Researcher: A loop arginine, ringed by three acidic binder side chains, stands out at this site on the Gp5/Type VI secretion system Vgr protein OB-fold domain-containing protein.

The target sequence is: MSGIKFTTGTVSAVDEKTVQVRVRLPELDNLRTAWLEVLQRNTQNNKDYWLPDIGEQVKLLLDPYGDDGVVLGAVYSQVDRPAIASRDKRRVDFADGTFVEYDRKTHAMAVGGTIQTLILTTQDTVHIQTKNATVKASQQLILDSPDTLTTGNLTVQKQLTYLGGMSGSGGSGAAATINGDIKASGDIQAGNVSLENHQHSNGHEGRPTGKPI

The starting 74-residue minibinder is: MDILEAVIFLIRHGAARLALEVAREAELPEESMAEVEELVREYGKRKPRDEEDREGAERLYRKLMEQARAERAA

Here is the predicted structure of the unmutated complex.
């Protein structure tokens, strides 16, 4: 028996805790190897974790006795084909239909497919800078922050409800333009003149008029 | 199928008795037979890990015996 053997087999068992697999070897009538380690990019500080499923065809190095070895990974075949055929793309496809892709030809980064939940958590800052941005939520959008600033114009196409009051200024024009009624449970004041309590001069006998009714 | 490789695999995976029968039937060269005997001394008490491995070893054993017999007849 000479040196290490390079060969092909099919994953027959997976141990998720040890990051090991057993492999059926066609040249030995599909007998299974011992538990073999699966090559990962990093394991000490940065840790990589990606295991093949049962049934995946893999390439491996074996000692001449088949007791020890390492699974190097899988290759595409006539049966297992990539979802794309482009050297301009780097892409991962998951069995559920989720994908992550960058396309250097179109300059497009995408996360999509059947993904149901996306969570982004940072300890400090999320920064988004672009010419155009769209956030579409078919049911609800929540902005939960003690302070929110919109530096440009804001258009609210439907009802606006505010519970803590409102303040505004008009710069060189009117501070508010209302097309419709205004209903207030309290007073409205223009300068020093109260809508509820003002009076007019020069009423009967030179006396001020009564208050509005 | 490479008979020596298969014999060594059987020994290491719990089927040393079957592997020895194949090695003798195939009339392996003296150097190869010495290696097989050393491996049996080291690993000969191993058992198959489960029933699937045991059955697989038995199937491989039967194929190897047929091959060894056919090669001797030629």
């Amino acid at each position: 028996m000479s040196g290490i053997k390079f060969t092909t087999g099919t994953v027959s068992a997976v141990d998720e805790k040890t990051v090991q697999v057993r492999v059926r070897l066609p040249e030995l009538d599909n007998l299974r190897t011992a538990w073999l380690e699966v090559l990962q990019r990093n394991t000490q500080n940065n840790k990589d974790y990606w295991l093949p499923d049962i049934g995946e065809q893999v390439k491996l190095l074996l000692d001449p006795y088949g007791d020890d070895g390492v699974v190097l990974g899988a290759v595409y075949s006539q049966v297992d084909r990539p979802a794309i055929a482009s050297r301009d793309k780097r892409r991962v496809d998951f069995a559920d239909g989720t994908f992550v892709e960058y396309d250097r030809k179109t300059h497009a980064m995408a996360v999509g497919g059947t993904i149901q939940t996306l969570i982004l958590t940072t300890q400090d800052t999320v920064h988004i800078q672009t010419k155009n941005a769209t956030v579409k939520a078919s049911q609800q959008l929540i902005l939960d922050s003690p302070d929110t600033l919109t530096t440009g114009n804001l258009t609210v196409q439907k009802q606006l409800t505010y519970l803590g009051g409102m303040s505004g200024s008009g710069g060189s024009g009117a501070a508010a333009t209302i097309n419709g009624d205004i209903k207030a449970s309290g007073d409205i004041q223009a300068g020093n003149v109260s809508l509820e309590n003002h009076q007019h001069s020069n009423g009967h006998e030179g006396r001020p008029t009564g208050k509005p009714i | 199928m490479d008979i020596l490789e298969a014999v060594i695999f059987l020994i290491r995976h719990g089927a040393a008795r079957l592997a020895l029968e194949v090695a003798r039937e195939a009339e392996l060269p003296e150097e190869s037979m010495a290696e097989v005997e050393e491996l049996v001394r080291e690993y000969g008490k191993r058992k198959p890990r489960d029933e699937e491995d045991r059955e697989g070893a038995e199937r491989l054993y039967r194929k190897l015996m047929e091959q060894a017999r056919a090669e001797r007849a030629a």

How do they meet?

Modeller: The structures and binding changes here are all computed, with nothing measured at the bench. That arginine is target R32, which forms salt bridges with binder D50, E52 and D53, with target R22 and R24 nearby. The binder's first helix lies against a more hydrophobic patch that includes target L25, L28, L31 and Y65.

Researcher: The first round is D53V, in the binder's fourth helix. What happens?

Modeller: It is predicted to be strongly deleterious. Aspartate bridges target R22 and R32, whereas valine has no charge to offer them, and the binder can no longer be placed reliably. The starting design remains the baseline.

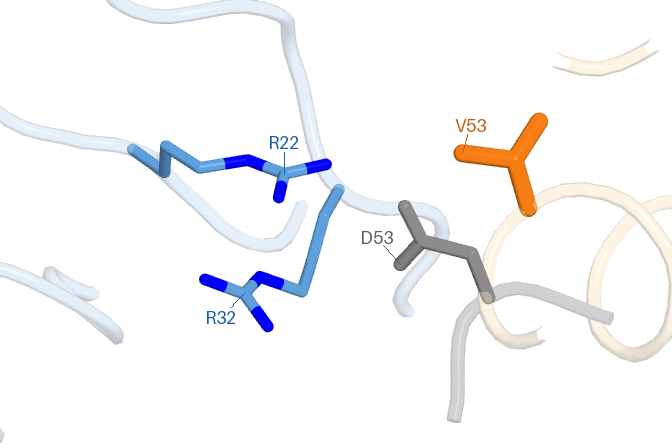
Binder D53V is shown beside target R22 and R32, with the old side chain gray, the new one orange and target residues blue. Here and below, any dashes link polar atoms that lie close in one sampled model; the text follows the consensus of the predictions, so the two can differ.

Researcher: What about L4I/K63Y, in the first and fourth helices?

Modeller: The pair is predicted to bind far worse. Binder L4 only grazes target M1, while K63 forms a salt bridge with target D29. Tyrosine cannot keep that bridge, but with two swaps and no dependable binding mode, neither can be blamed alone.

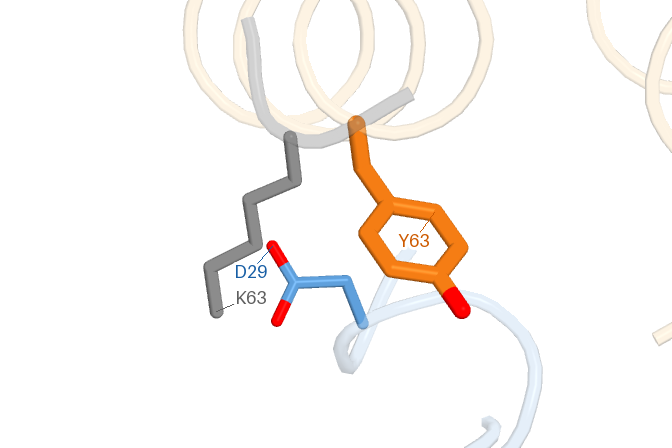
Binder K63Y is shown with target D29.

Researcher: And D50N, in the loop before the fourth helix?

Modeller: The modelled interaction gets much weaker. Asparagine is about the size of aspartate but lacks the charge that pairs with target R32. The binder's placement becomes uncertain, so I cannot tell whether charge or an effect on loop shape is responsible.

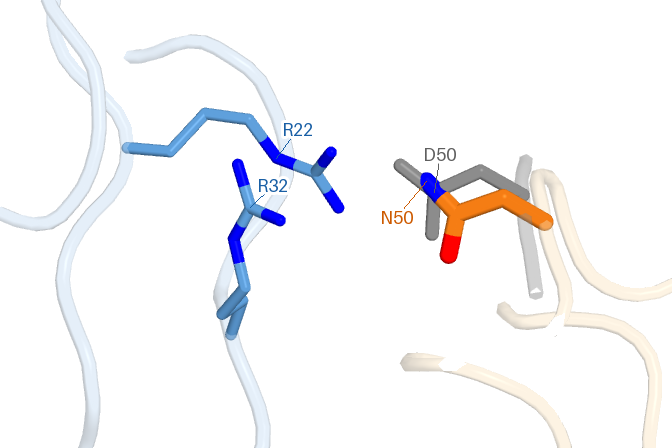
Binder D50N appears alongside target R22 and R32.

Researcher: Back at binder position 53, how does D53Q fare?

Modeller: It is predicted to destabilize the complex severely. Glutamine can form hydrogen bonds, but it cannot replace the salt bridges to target R22 and R32, and no convincing arrangement emerges. Polarity alone seems insufficient.

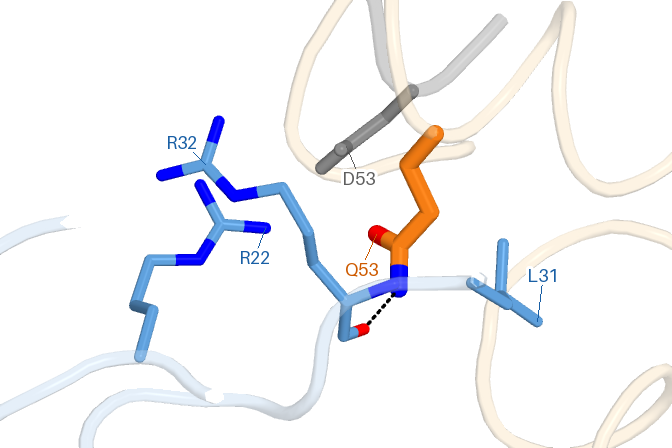
Binder D53Q is drawn with target R22, L31 and R32.

Researcher: What does H13I do in the first helix?

Modeller: It is predicted to impair binding greatly. Histidine rests against target T33, A34 and G66 and hydrogen-bonds to the G66 backbone. Isoleucine's branched, nonpolar side chain cannot make that bond, which may be why the binder has no well-defined position.

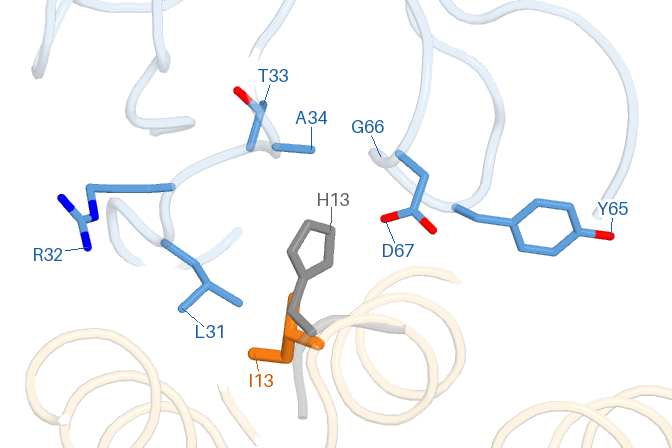
Binder H13I is shown among target L31, R32, T33, A34, Y65, G66 and D67.

Researcher: How about D53S?

Modeller: This design is predicted to bind much worse, with no trustworthy placement. Serine, glutamine and valine differ in size and polarity, but all remove the negative charge facing target R22 and R32. That charge is probably what this position needs.

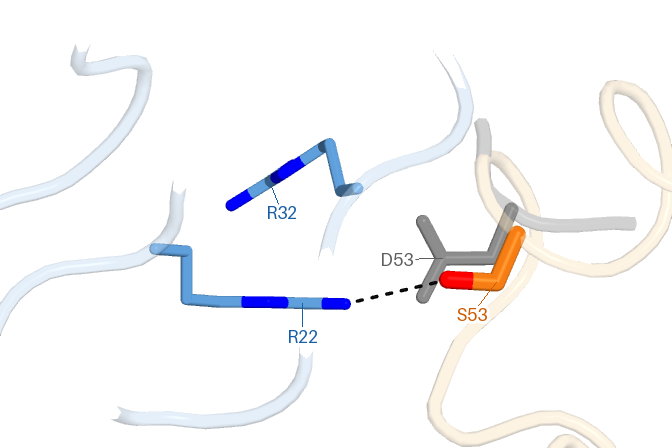
Binder D53S is pictured with target R22 and R32.

Researcher: The next round is E5R/F9W, both in the first helix. What is the prediction?

Modeller: Together they are predicted to improve binding, and they become the baseline. Binder E5 pairs with target K5; arginine instead pairs with target E27, though it sits near K5's like charge. Tryptophan keeps phenylalanine's contacts with target L25, L28 and G66, gives up L31, and reaches T33, L62 and Y65. Its larger ring plausibly fills the patch better, but the credit cannot be divided between the swaps.

Meanwhile, binder H13 moves its hydrogen bond from the backbone of target G66 to that of Y65, and binder L39 loses touch with Y65.

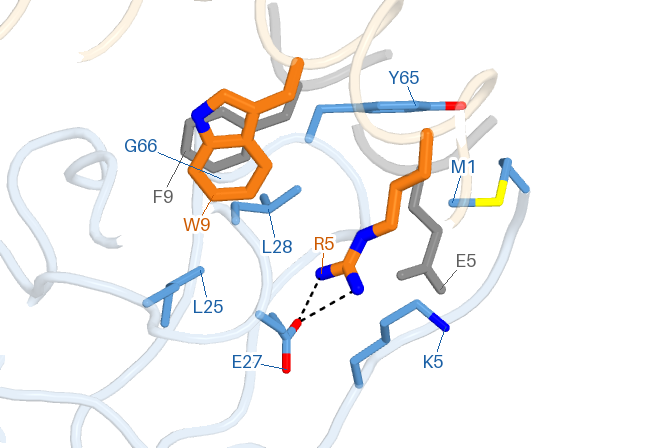
Binder E5R/F9W is shown with target M1, K5, L25, E27, L28, Y65 and G66.

Researcher: From that baseline, what does R5P do?

Modeller: The modelled interaction gets weaker, so arginine stays. Proline still touches target M1 but loses the contact with K5 and the salt bridge to E27. It also lacks a backbone hydrogen-bond donor, which could disturb the helix.

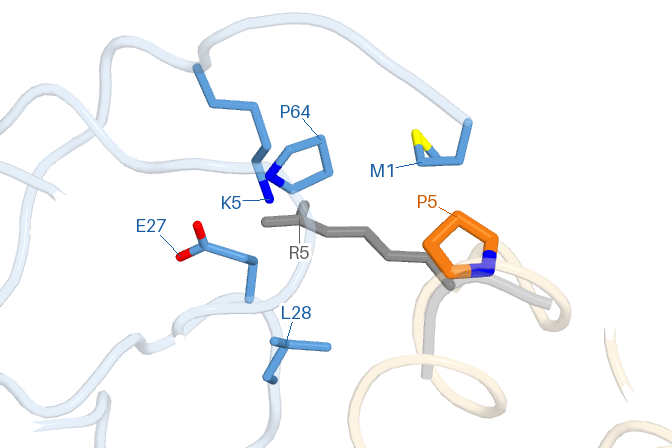
Binder R5P appears with target M1, K5, E27, L28 and P64.

Researcher: And R59K/K63R, in the fourth helix?

Modeller: That combination is predicted to be deleterious and is dropped. Binder position 59 still only brushes target D29, and position 63 keeps its salt bridge to the same residue. The contacts do not explain the decline.

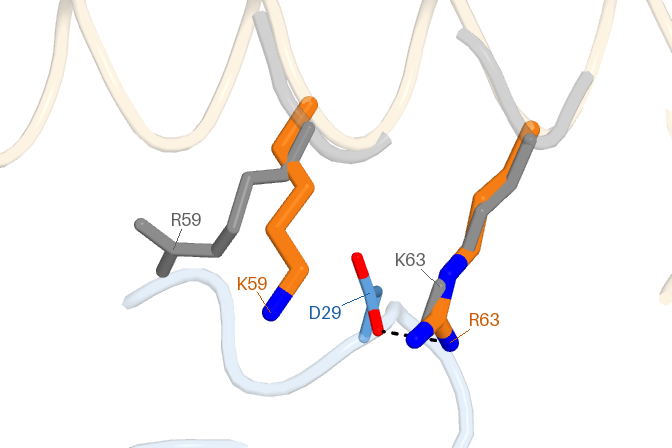
Binder R59K/K63R is drawn beside target D29.

Researcher: What comes of D50E in the loop?

Modeller: It is predicted to stabilize the complex and joins the baseline. Aspartate by now bridges target R22 and R32, while glutamate bridges only R32 in this prediction. The longer side chain may present its charge more comfortably, but no added contact accounts for the gain.

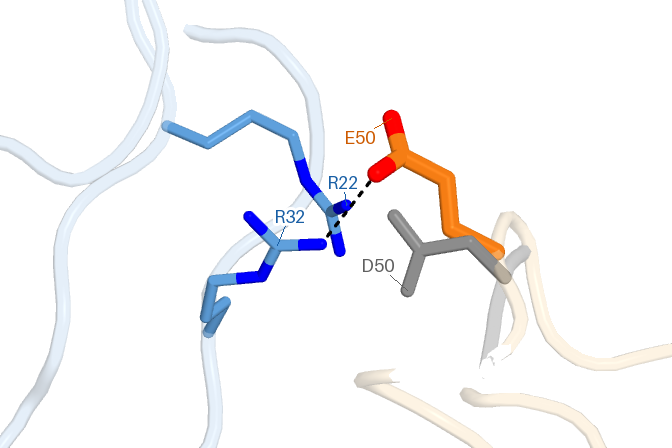
Binder D50E is shown next to target R22 and R32.

Researcher: How does R12M, in the first helix, turn out?

Modeller: The design is predicted to bind better, and the swap is carried forward. Arginine touches target Y65 and forms a salt bridge with D67; methionine keeps only the Y65 contact. A flexible, nonpolar side chain may suit that aromatic ring.

Neighbouring changes could also contribute. Binder W9 gains contact with target L31 and a hydrogen bond to the P64 backbone. Binder H13 also meets target L31, while losing its Y65 hydrogen bond and G66 contact.

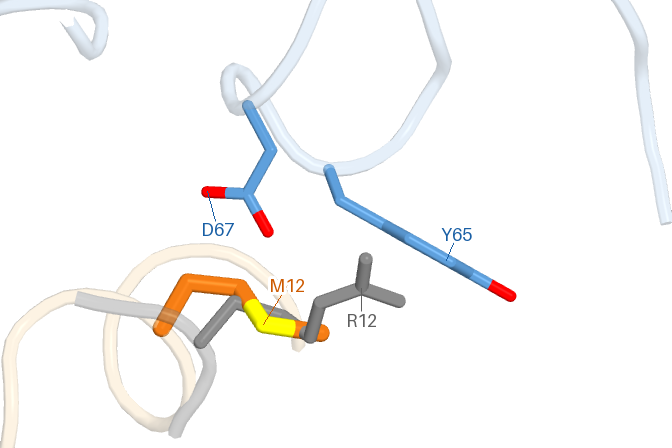
Binder R12M is pictured with target Y65 and D67.

Researcher: What about R49K/E52D, spanning the loop and fourth helix?

Modeller: The pair is predicted to impair binding severely. Binder R49 lies against target R22 and A34 and pairs with D67, while binder E52 bridges target R24 and R32. Afterwards, the binding mode is unresolved. Both swaps preserve charge but shorten reach, so geometry may matter at either position or both.

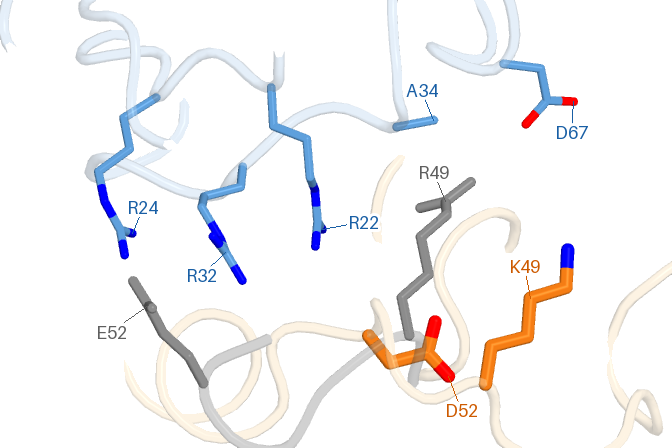
Binder R49K/E52D is shown with target R22, R24, R32, A34 and D67.

Researcher: And R49I alone?

Modeller: The modelled interaction gets far weaker. Isoleucine makes no lasting contact with the target, and binder R46 also loses its salt bridge to target D67. A new contact between binder L60 and target D29 does not compensate. I infer that R49 helps hold the loop against the target, despite the nearby positive charge of target R22.

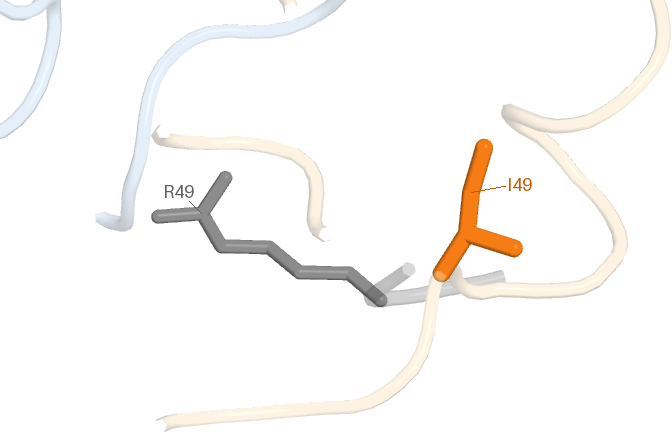
Binder R49I is shown with the old binder laid onto the new pose and no target residue close enough to draw.

Researcher: What does R59K do by itself?

Modeller: It is predicted to be neutral, so the baseline stands. Lysine contacts target D29 more fully than arginine does, without evident benefit. This points toward K63R, or the combination, in the earlier paired round, although the baseline has since changed.

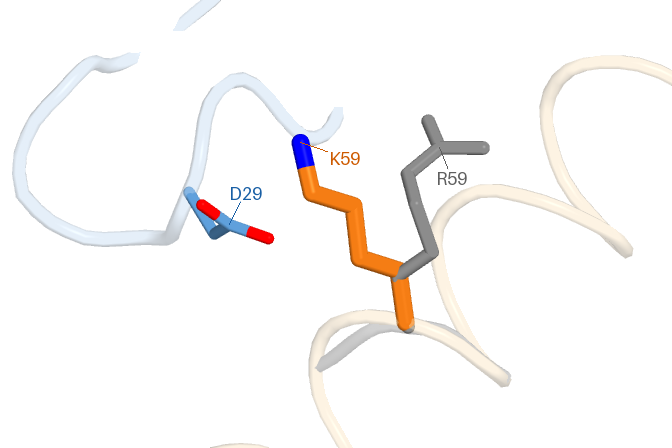
Binder R59K appears beside target D29.

Researcher: How does K63F compare with the baseline?

Modeller: Predicted binding is essentially unchanged, and lysine is retained. Phenylalanine loses the salt bridge to target D29 and finds no consistent partner, while binder M1 picks up a contact with target L28. The bridge looks dispensable here, so its loss is a doubtful explanation for L4I/K63Y.

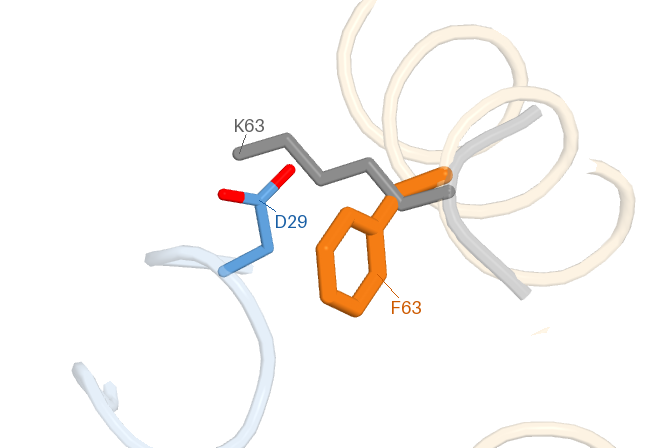
Binder K63F is drawn with target D29.

Researcher: And E50L, back in the loop?

Modeller: The swap is predicted to be neutral and is not kept. In this baseline, glutamate bridges both target R22 and R32, whereas leucine only skims them. Charge at binder position 50 therefore seems unnecessary in this setting. The contacts do not explain why leucine is tolerated here while asparagine fares so badly in the starting design.

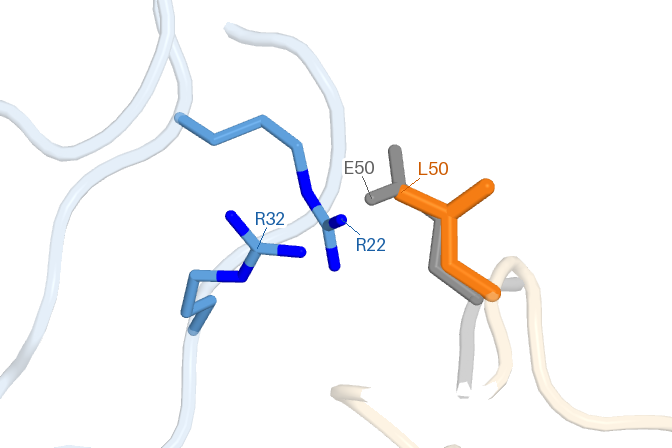
Binder E50L is shown alongside target R22 and R32.

Researcher: Which design comes out best overall?

Modeller: The one carrying E5R/F9W/R12M/D50E, which is predicted to bind far better than the start, with a confidently modelled interface.

Its sequence is: MDILRAVIWLIMHGAARLALEVAREAELPEESMAEVEELVREYGKRKPREEEDREGAERLYRKLMEQARAERAA

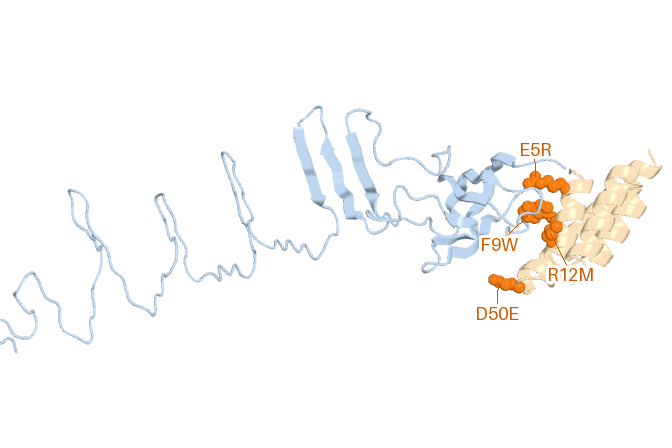
The whole final complex is shown with the target pale blue, the binder pale orange and side chains that differ from the start as orange spheres.

Researcher: What does this target want from a binder?

Modeller: The predictions favor acidic side chains facing target R22, R24 and R32. Binder D53 has the clearest support; E52 looks useful but is never changed alone, and position 50 takes glutamate or leucine in the final design. Beside them, the predictions favor arginine at binder position 49, reaching target D67 along with binder R46.

On the first helix, they favor W9 in the hydrophobic patch together with R5 facing target E27, plus nonpolar M12 against target Y65. Binder position 13 favors histidine, which finally touches target L31 and hydrogen-bonds to the R32 backbone.

They argue against uncharged residues at binder position 53, isoleucine at 13 or 49, proline at 5, asparagine at 50, and shortening 49 and 52 together. The salt bridge to target D29 appears optional, though both paired swaps involving binder position 63 are predicted to impair binding.